# Side-chain substitutions in a nanobody against phosphoribosylglycinamide formyltransferase

The surface of phosphoribosylglycinamide formyltransferase covered by this nanobody combined hydrophobic side chains on β-strands with loops bearing histidine, tyrosine and arginine. Each effect below was inferred by comparing predicted complexes, so structures and outcomes alike were computed, not measured.

Target sequence, possibly a single domain: MTAAPVERLRALCLALPEVEERTSHGEPTWFAGSGRRARVFVTLSDHHHDDRLAFWCAAPGGAQERFVAEDPERYFRPPYVGHRGWLGVYLDGPAPDWRRIEGLVAQAHALVGPGG

Starting nanobody: QVQLVESGGGLVQAGGSLRLSCAASGRTSSILTVGWFRQAPGKERESVAAIFWDGGPTHYADSVKGRFTISRDNSKNTVYLQMNSLKPEDTAVYYCAAGRDLGGDEPEFYDYWGQGTQVTVSS

Numbering runs sequentially along each chain and follows no antibody scheme. The nanobody's first two binding loops, CDR1 and CDR2, lay against target His25, Tyr80 and their neighbors. CDR3 reached the target strand from Arg22 to Ser24, a hydrophobic patch around Val40, and Arg84. Each mutant was made from, and compared with, the best design so far, called the parent.

## T58S and H59N

The CDR2 substitutions T58S and H59N were predicted to improve binding. Position 58 made no lasting contact as either residue. His59 had touched target His25 and Gly26, whereas Asn59 kept only His25. Elsewhere, binder Thr33 gained a hydrogen bond to target His25, and binder Phe52 reached target His49. The loops may have settled more snugly, but neither substitution could be credited alone. Both were carried forward.

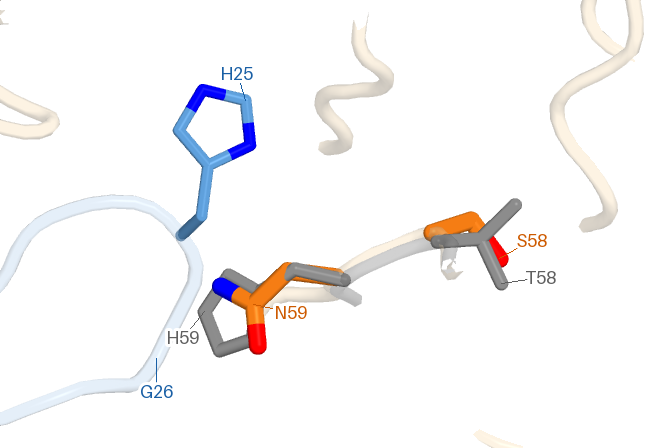
H59N and T58S near target His25 and Gly26, with old side chains gray, new ones orange and target residues blue. These views use one predicted model apiece and draw its polar contacts as dashes; the text counts only contacts that most of the models share.

## G103Y and D105S

With G103Y and D105S in CDR3, computed binding fell steeply, and the mutant could not be placed reliably. The Gly103 backbone had hydrogen-bonded to target Ser24, while Asp105 lay against Ser24 and bonded to the backbones of target Thr23 and His25. Tyrosine may have crowded this close approach, or serine may have been too short to replace aspartate.

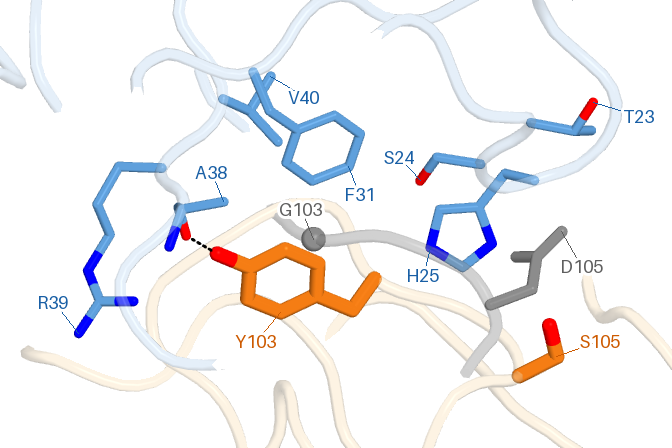
G103Y and D105S beside target Thr23, Ser24, His25 and Phe31.

## P57I and G104F

The calculation strongly disfavored P57I with G104F, leaving the binding position uncertain. Pro57 in CDR2 had rested on target His48 and His49, and Gly104 in CDR3 had grazed target Thr23, Ser24 and Phe31. Proline restricts a backbone and glycine frees it, so either replacement could have reshaped its loop.

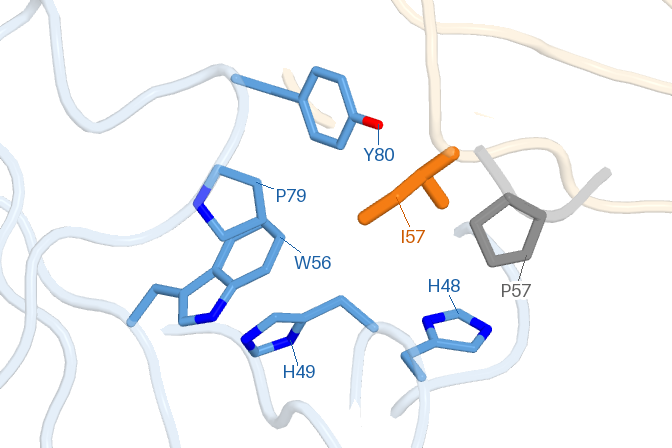
P57I near target His48, His49 and Tyr80.

## L102F

L102F alone was predicted to impair binding severely, and no dependable arrangement emerged. Leu102 in CDR3 had nestled against target Val40, Thr43 and Trp86. Phenylalanine is also hydrophobic, so the result suggested that shape mattered here: a broad, rigid ring may not fit where a branched chain did.

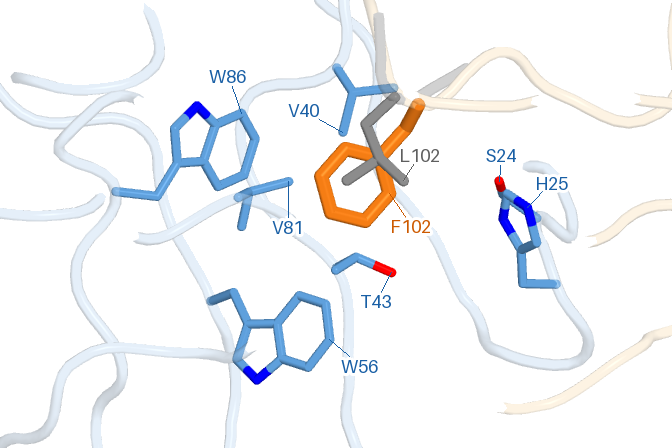
L102F among target Val40, Thr43 and Trp86.

## F52Y and D101E

Together, F52Y and D101E left computed binding essentially unchanged, and the parent was kept. Tyr52 retained target His25 and Tyr80 but lost His49. Asp101 had formed a salt bridge with target Arg84, which the longer Glu101 only brushed. The backbone of binder Ser30 gained a hydrogen bond to Arg84, while binder Asp105 lost contacts along target Thr23 to His25. Opposing effects may have cancelled.

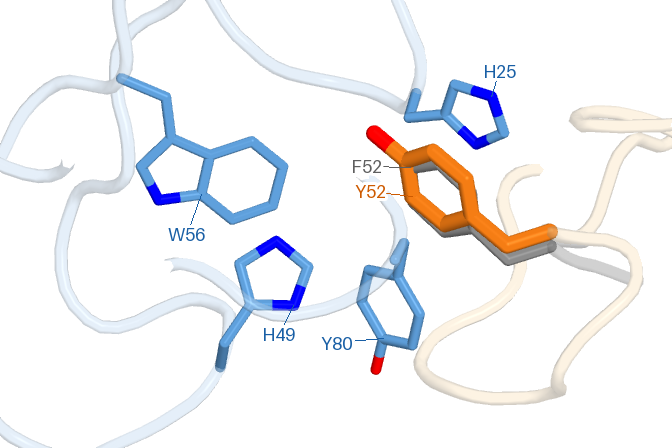
F52Y near target His25, His49 and Tyr80.

## F52L and P57V

F52L with P57V was expected to hurt greatly, and the model found no convincing fit. In the parent, Phe52 had met target His25, His49 and Tyr80, and Pro57 had met His48 and His49. The mutant removed both CDR2 rings facing this aromatic surface, although their separate contributions remained unknown.

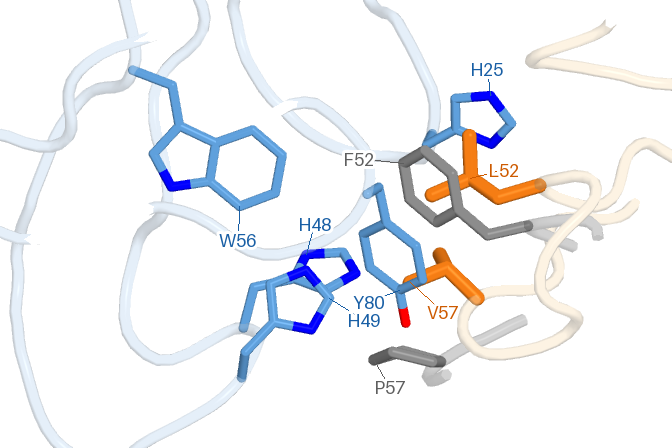
F52L and P57V facing target His25, His48, His49 and Tyr80.

## G103N

Computed binding dropped sharply with G103N, and the mutant's placement was unreliable. Gly103 had bonded to target Ser24 through its backbone, which in principle any residue could do. That even asparagine fared so poorly, like the earlier pair containing tyrosine, suggested either no room for a side chain or a backbone bend suited to glycine.

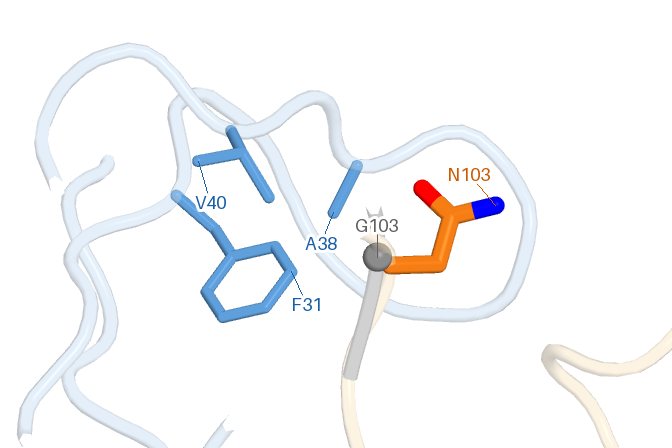
G103N beside target Phe31, Ala38 and Val40.

## N59G and R100Y

The modelled interface deteriorated with N59G and R100Y. Asn59 had leaned on target His25, whereas glycine only skimmed His25 and Gly26, and binder Phe52 lost target His49. Tyr100 preserved the backbone hydrogen bond that Arg100 had made to target Arg84. The contacts pointed toward looser CDR2 packing, but a cost from tyrosine could not be excluded.

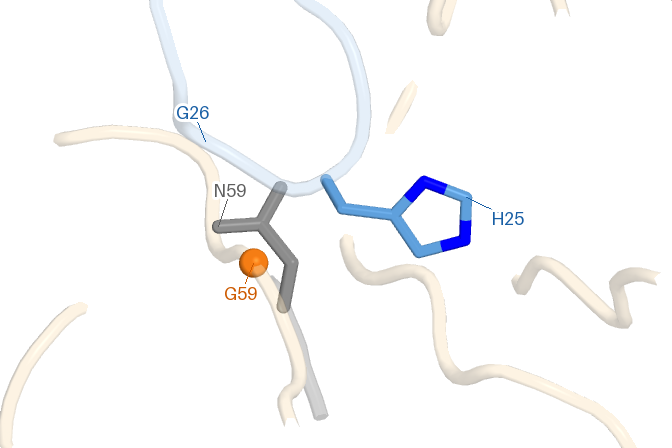
N59G next to target His25 and Gly26.

## L32I and E108L

L32I and E108L were heavily disfavored by the calculation. Leu32 in CDR1 had covered target Tyr80 and Val81, but isoleucine lay against Arg84 instead, and the salt bridge from binder Asp101 to Arg84 disappeared. In CDR3, Leu108 touched target Gly35, giving up glutamate's salt bridge to Arg22 and contact with Arg36. Binder Asp105 also slipped off target Ser24. New contacts from binder Leu102 to target Ser24 and Val81 apparently could not offset the lost charge pairing.

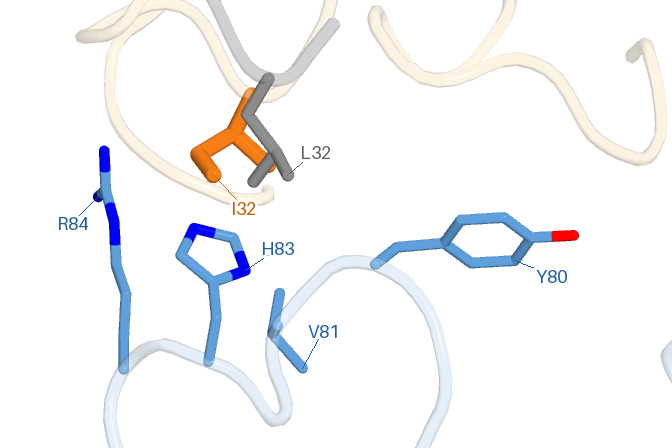
L32I near target Tyr80, Val81 and Arg84.

## S30G and L102T

Combining S30G with L102T was predicted to weaken binding greatly, and no trustworthy complex resulted. Ser30 in CDR1 had made only glancing contact with target Arg84. The likelier cause was therefore the short, polar threonine, a poor substitute for leucine against target Val40, Thr43 and Trp86, though this mutant did not isolate it.

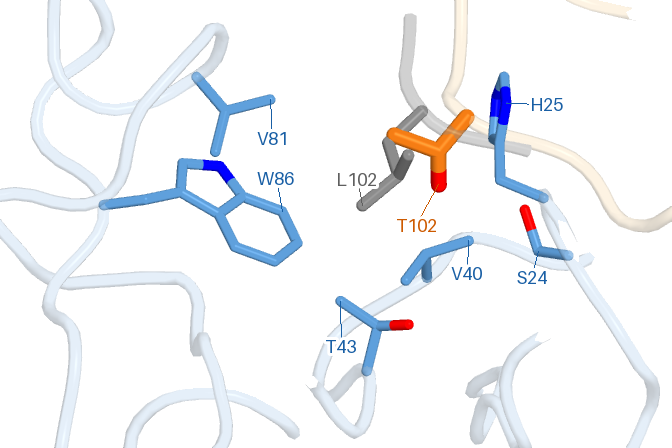
L102T among target Val40, Thr43 and Trp86.

## G99Q

G99Q raised computed binding substantially. Neither glycine nor glutamine at this position near the start of CDR3 touched the target consistently, so contacts did not explain the result. Glutamine allows fewer backbone conformations and may have steadied the loop. This mutant became the parent.

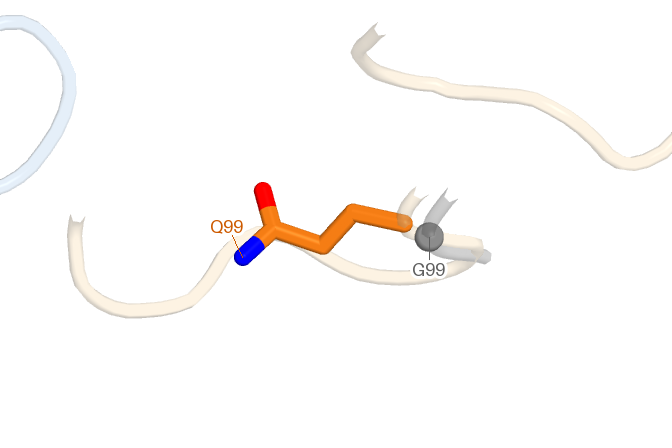
G99Q, with no target residue close enough to be drawn.

## T33S and G104P

T33S with G104P was expected to hurt considerably, and the binder's position became doubtful. Thr33 in CDR1 had both pressed against and hydrogen-bonded to target His25; serine retains the hydroxyl but lacks the methyl group. Gly104 had lightly touched target Thr23, Ser24 and Phe31, and proline could have forced a different bend in CDR3. Either change might have been responsible.

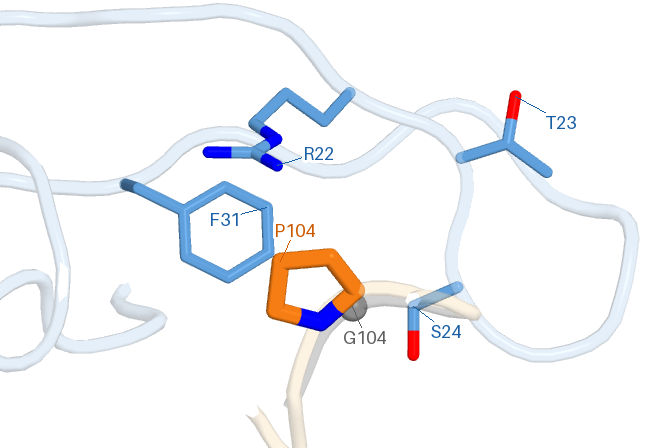
G104P beside target Arg22, Thr23, Ser24 and Phe31.

## L102V and E108Y

Computed binding went far down with L102V and E108Y. The shorter Val102 still met target Val40 and Trp86 but no longer reached Thr43. Tyr108 lay against target Gly35 and Arg36 and traded the salt bridge with Arg22 for a hydrogen bond. Binder Leu32 also lost target Tyr80. Poorer filling of the hydrophobic patch and loss of the negative charge were both plausible causes.

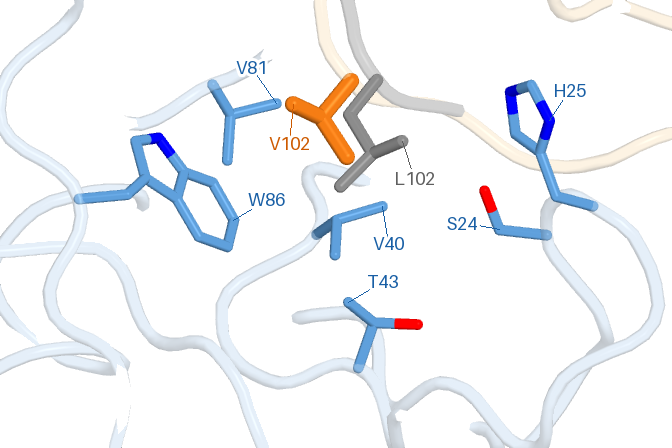
L102V among target Val40, Thr43 and Trp86.

## F52Y and D54A

The calculation favored F52Y paired with D54A. Tyr52 kept phenylalanine's contacts with target His25, His49 and Tyr80. Asp54 had hardly touched Tyr80, whereas Ala54 settled against it. A small nonpolar group may suit that ring better than a carboxylate, which is costly to shield from water, but alanine was not tried alone. Both substitutions entered the parent.

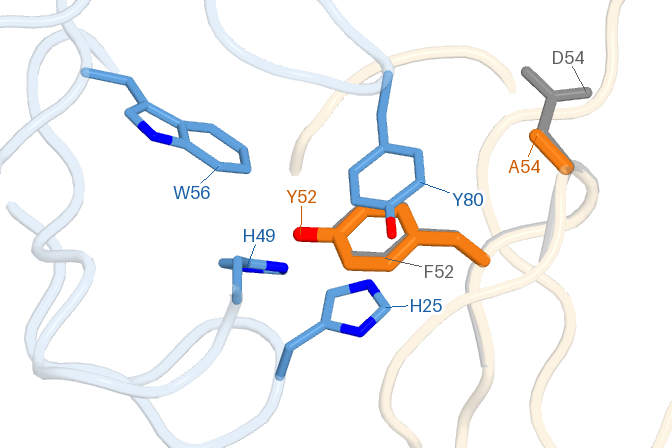
F52Y and D54A near target His25, His49 and Tyr80.

## G104W

G104W was predicted to impair binding drastically, with no credible placement of the mutant. Gly104 had made only faint contact with target Thr23 and Phe31, yet that evidently did not mean there was space to fill. Together with the pairs containing phenylalanine or proline here, this suggested a need for glycine's small size or flexibility.

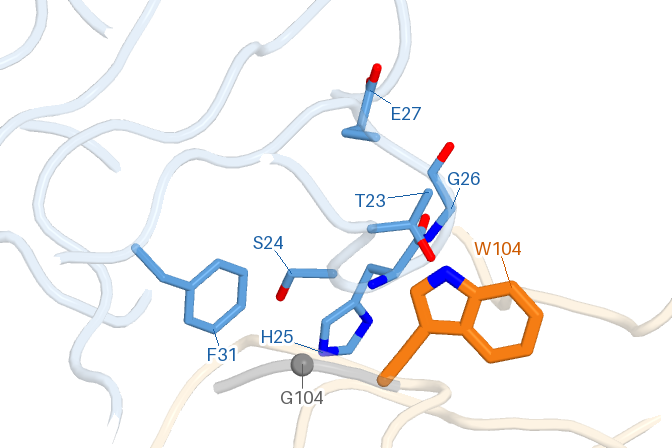
G104W laid onto the parent's pose, near target Thr23, Ser24 and Phe31.

## Y52L

Y52L caused a large deterioration of the modelled interface. Leucine kept target His25 and Tyr80 but lost His49. Binder Asn59 gained a hydrogen bond to the target His25 backbone, but binder Leu32 lost target Val81, and binder Asp105 lost hydrogen bonds to target Thr23 and Gly26. An aromatic ring at 52 therefore seemed to help seat all three loops, consistent with the earlier F52L pair.

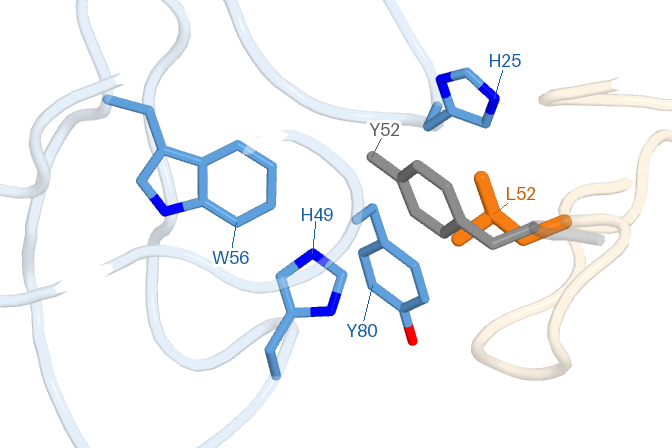
Y52L facing target His25, His49 and Tyr80.

## Y52F and N59H

The reversions Y52F and N59H made no appreciable difference to computed binding, so the parent stayed. Phe52 touched the same target residues as tyrosine, and His59 added target Gly26 to its contact with His25. Unless their effects cancelled, neither the tyrosine hydroxyl nor Asn59 was essential, hinting that D54A and T58S had contributed to the earlier gains.

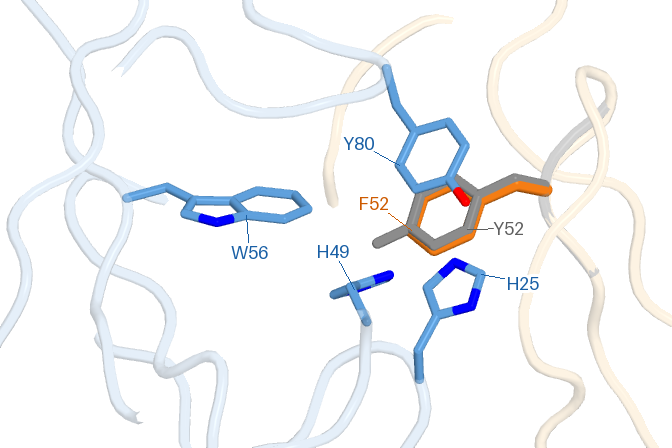
Y52F near target His25, His49 and Tyr80.

## G56R

G56R in CDR2 was expected neither to help nor to hurt, and was not retained. Arginine, like glycine, only skirted target Tyr80. Binder Ser58 gained contact with target His25 and a backbone hydrogen bond to His48. Meanwhile, binder Gly55 lost its hydrogen bond to target Tyr80, and binder Pro57 left His48 and His49. The loop apparently exchanged one set of contacts for a comparable one.

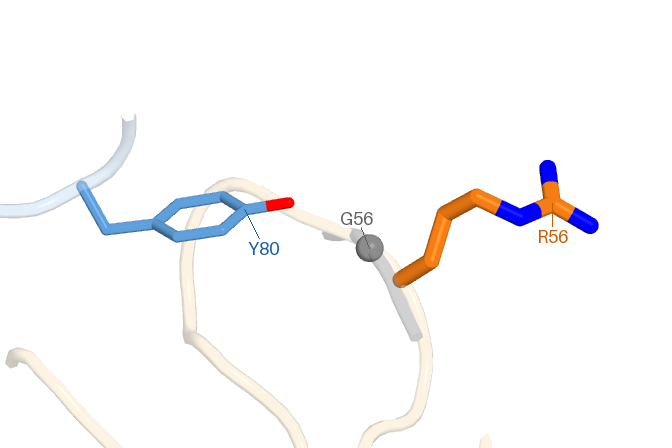
G56R beside target Tyr80.

## L32G and F109S

Computed binding declined markedly with L32G and F109S. Gly32 lost leucine's hold on target Tyr80 and Val81. Phe109 in CDR3 had lain against target Arg22 and Phe31, whereas serine scarcely reached Arg22. Binder Glu108 also lost target Arg22 and Arg36, and binder Gly55 lost its bond to target Tyr80, although binder Pro57 gained contact there. The large side chains had probably supported their neighbors as well as covering the target.

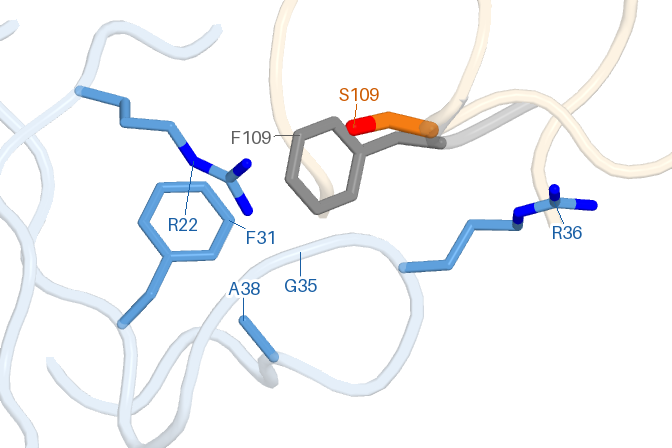
F109S near target Arg22, Phe31 and Arg36.

## The resulting nanobody

The best design carried F52Y, D54A, T58S, H59N and G99Q. Its interface was modelled with confidence, and its predicted binding was far better than that of the starting nanobody.

Final sequence: QVQLVESGGGLVQAGGSLRLSCAASGRTSSILTVGWFRQAPGKERESVAAIYWAGGPSNYADSVKGRFTISRDNSKNTVYLQMNSLKPEDTAVYYCAAQRDLGGDEPEFYDYWGQGTQVTVSS

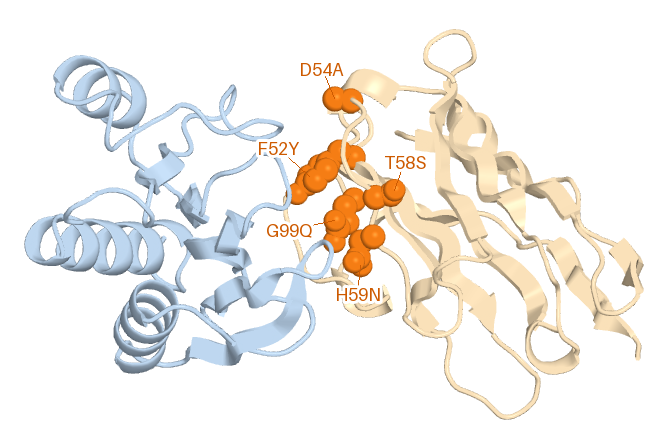
The whole final complex, with the target pale blue, the binder pale orange and side chains that differ from the start as orange spheres.

## What the predictions favored on this target

The predictions favored leucine at binder position 102, against target Val40, Thr43 and Trp86, followed by glycines at 103 and 104 and aspartate at 105 to bond along target Thr23 to Gly26. They also favored an aromatic ring at binder position 52, either tyrosine or phenylalanine, among target His25, His49 and Tyr80. Glutamine at 99 gave a large predicted gain without steady target contact.

Other preferences were less certain, because they rested on paired substitutions or on contacts alone. Binder Leu32 and Ala54 covered target Tyr80, binder Thr33 and Asn59 met target His25, and binder Pro57 met target His48 and His49. Target Arg22 drew the negative charges of binder Glu106 and Glu108 and the ring of Phe109, while target Arg84 paired with binder Asp101.

The calculations argued against larger or smaller replacements for Leu102, side chains at 103 or 104, and leucine at 52. More tentatively, they discouraged removing the charge at 108 or the hydrophobic bulk at 32 and 109.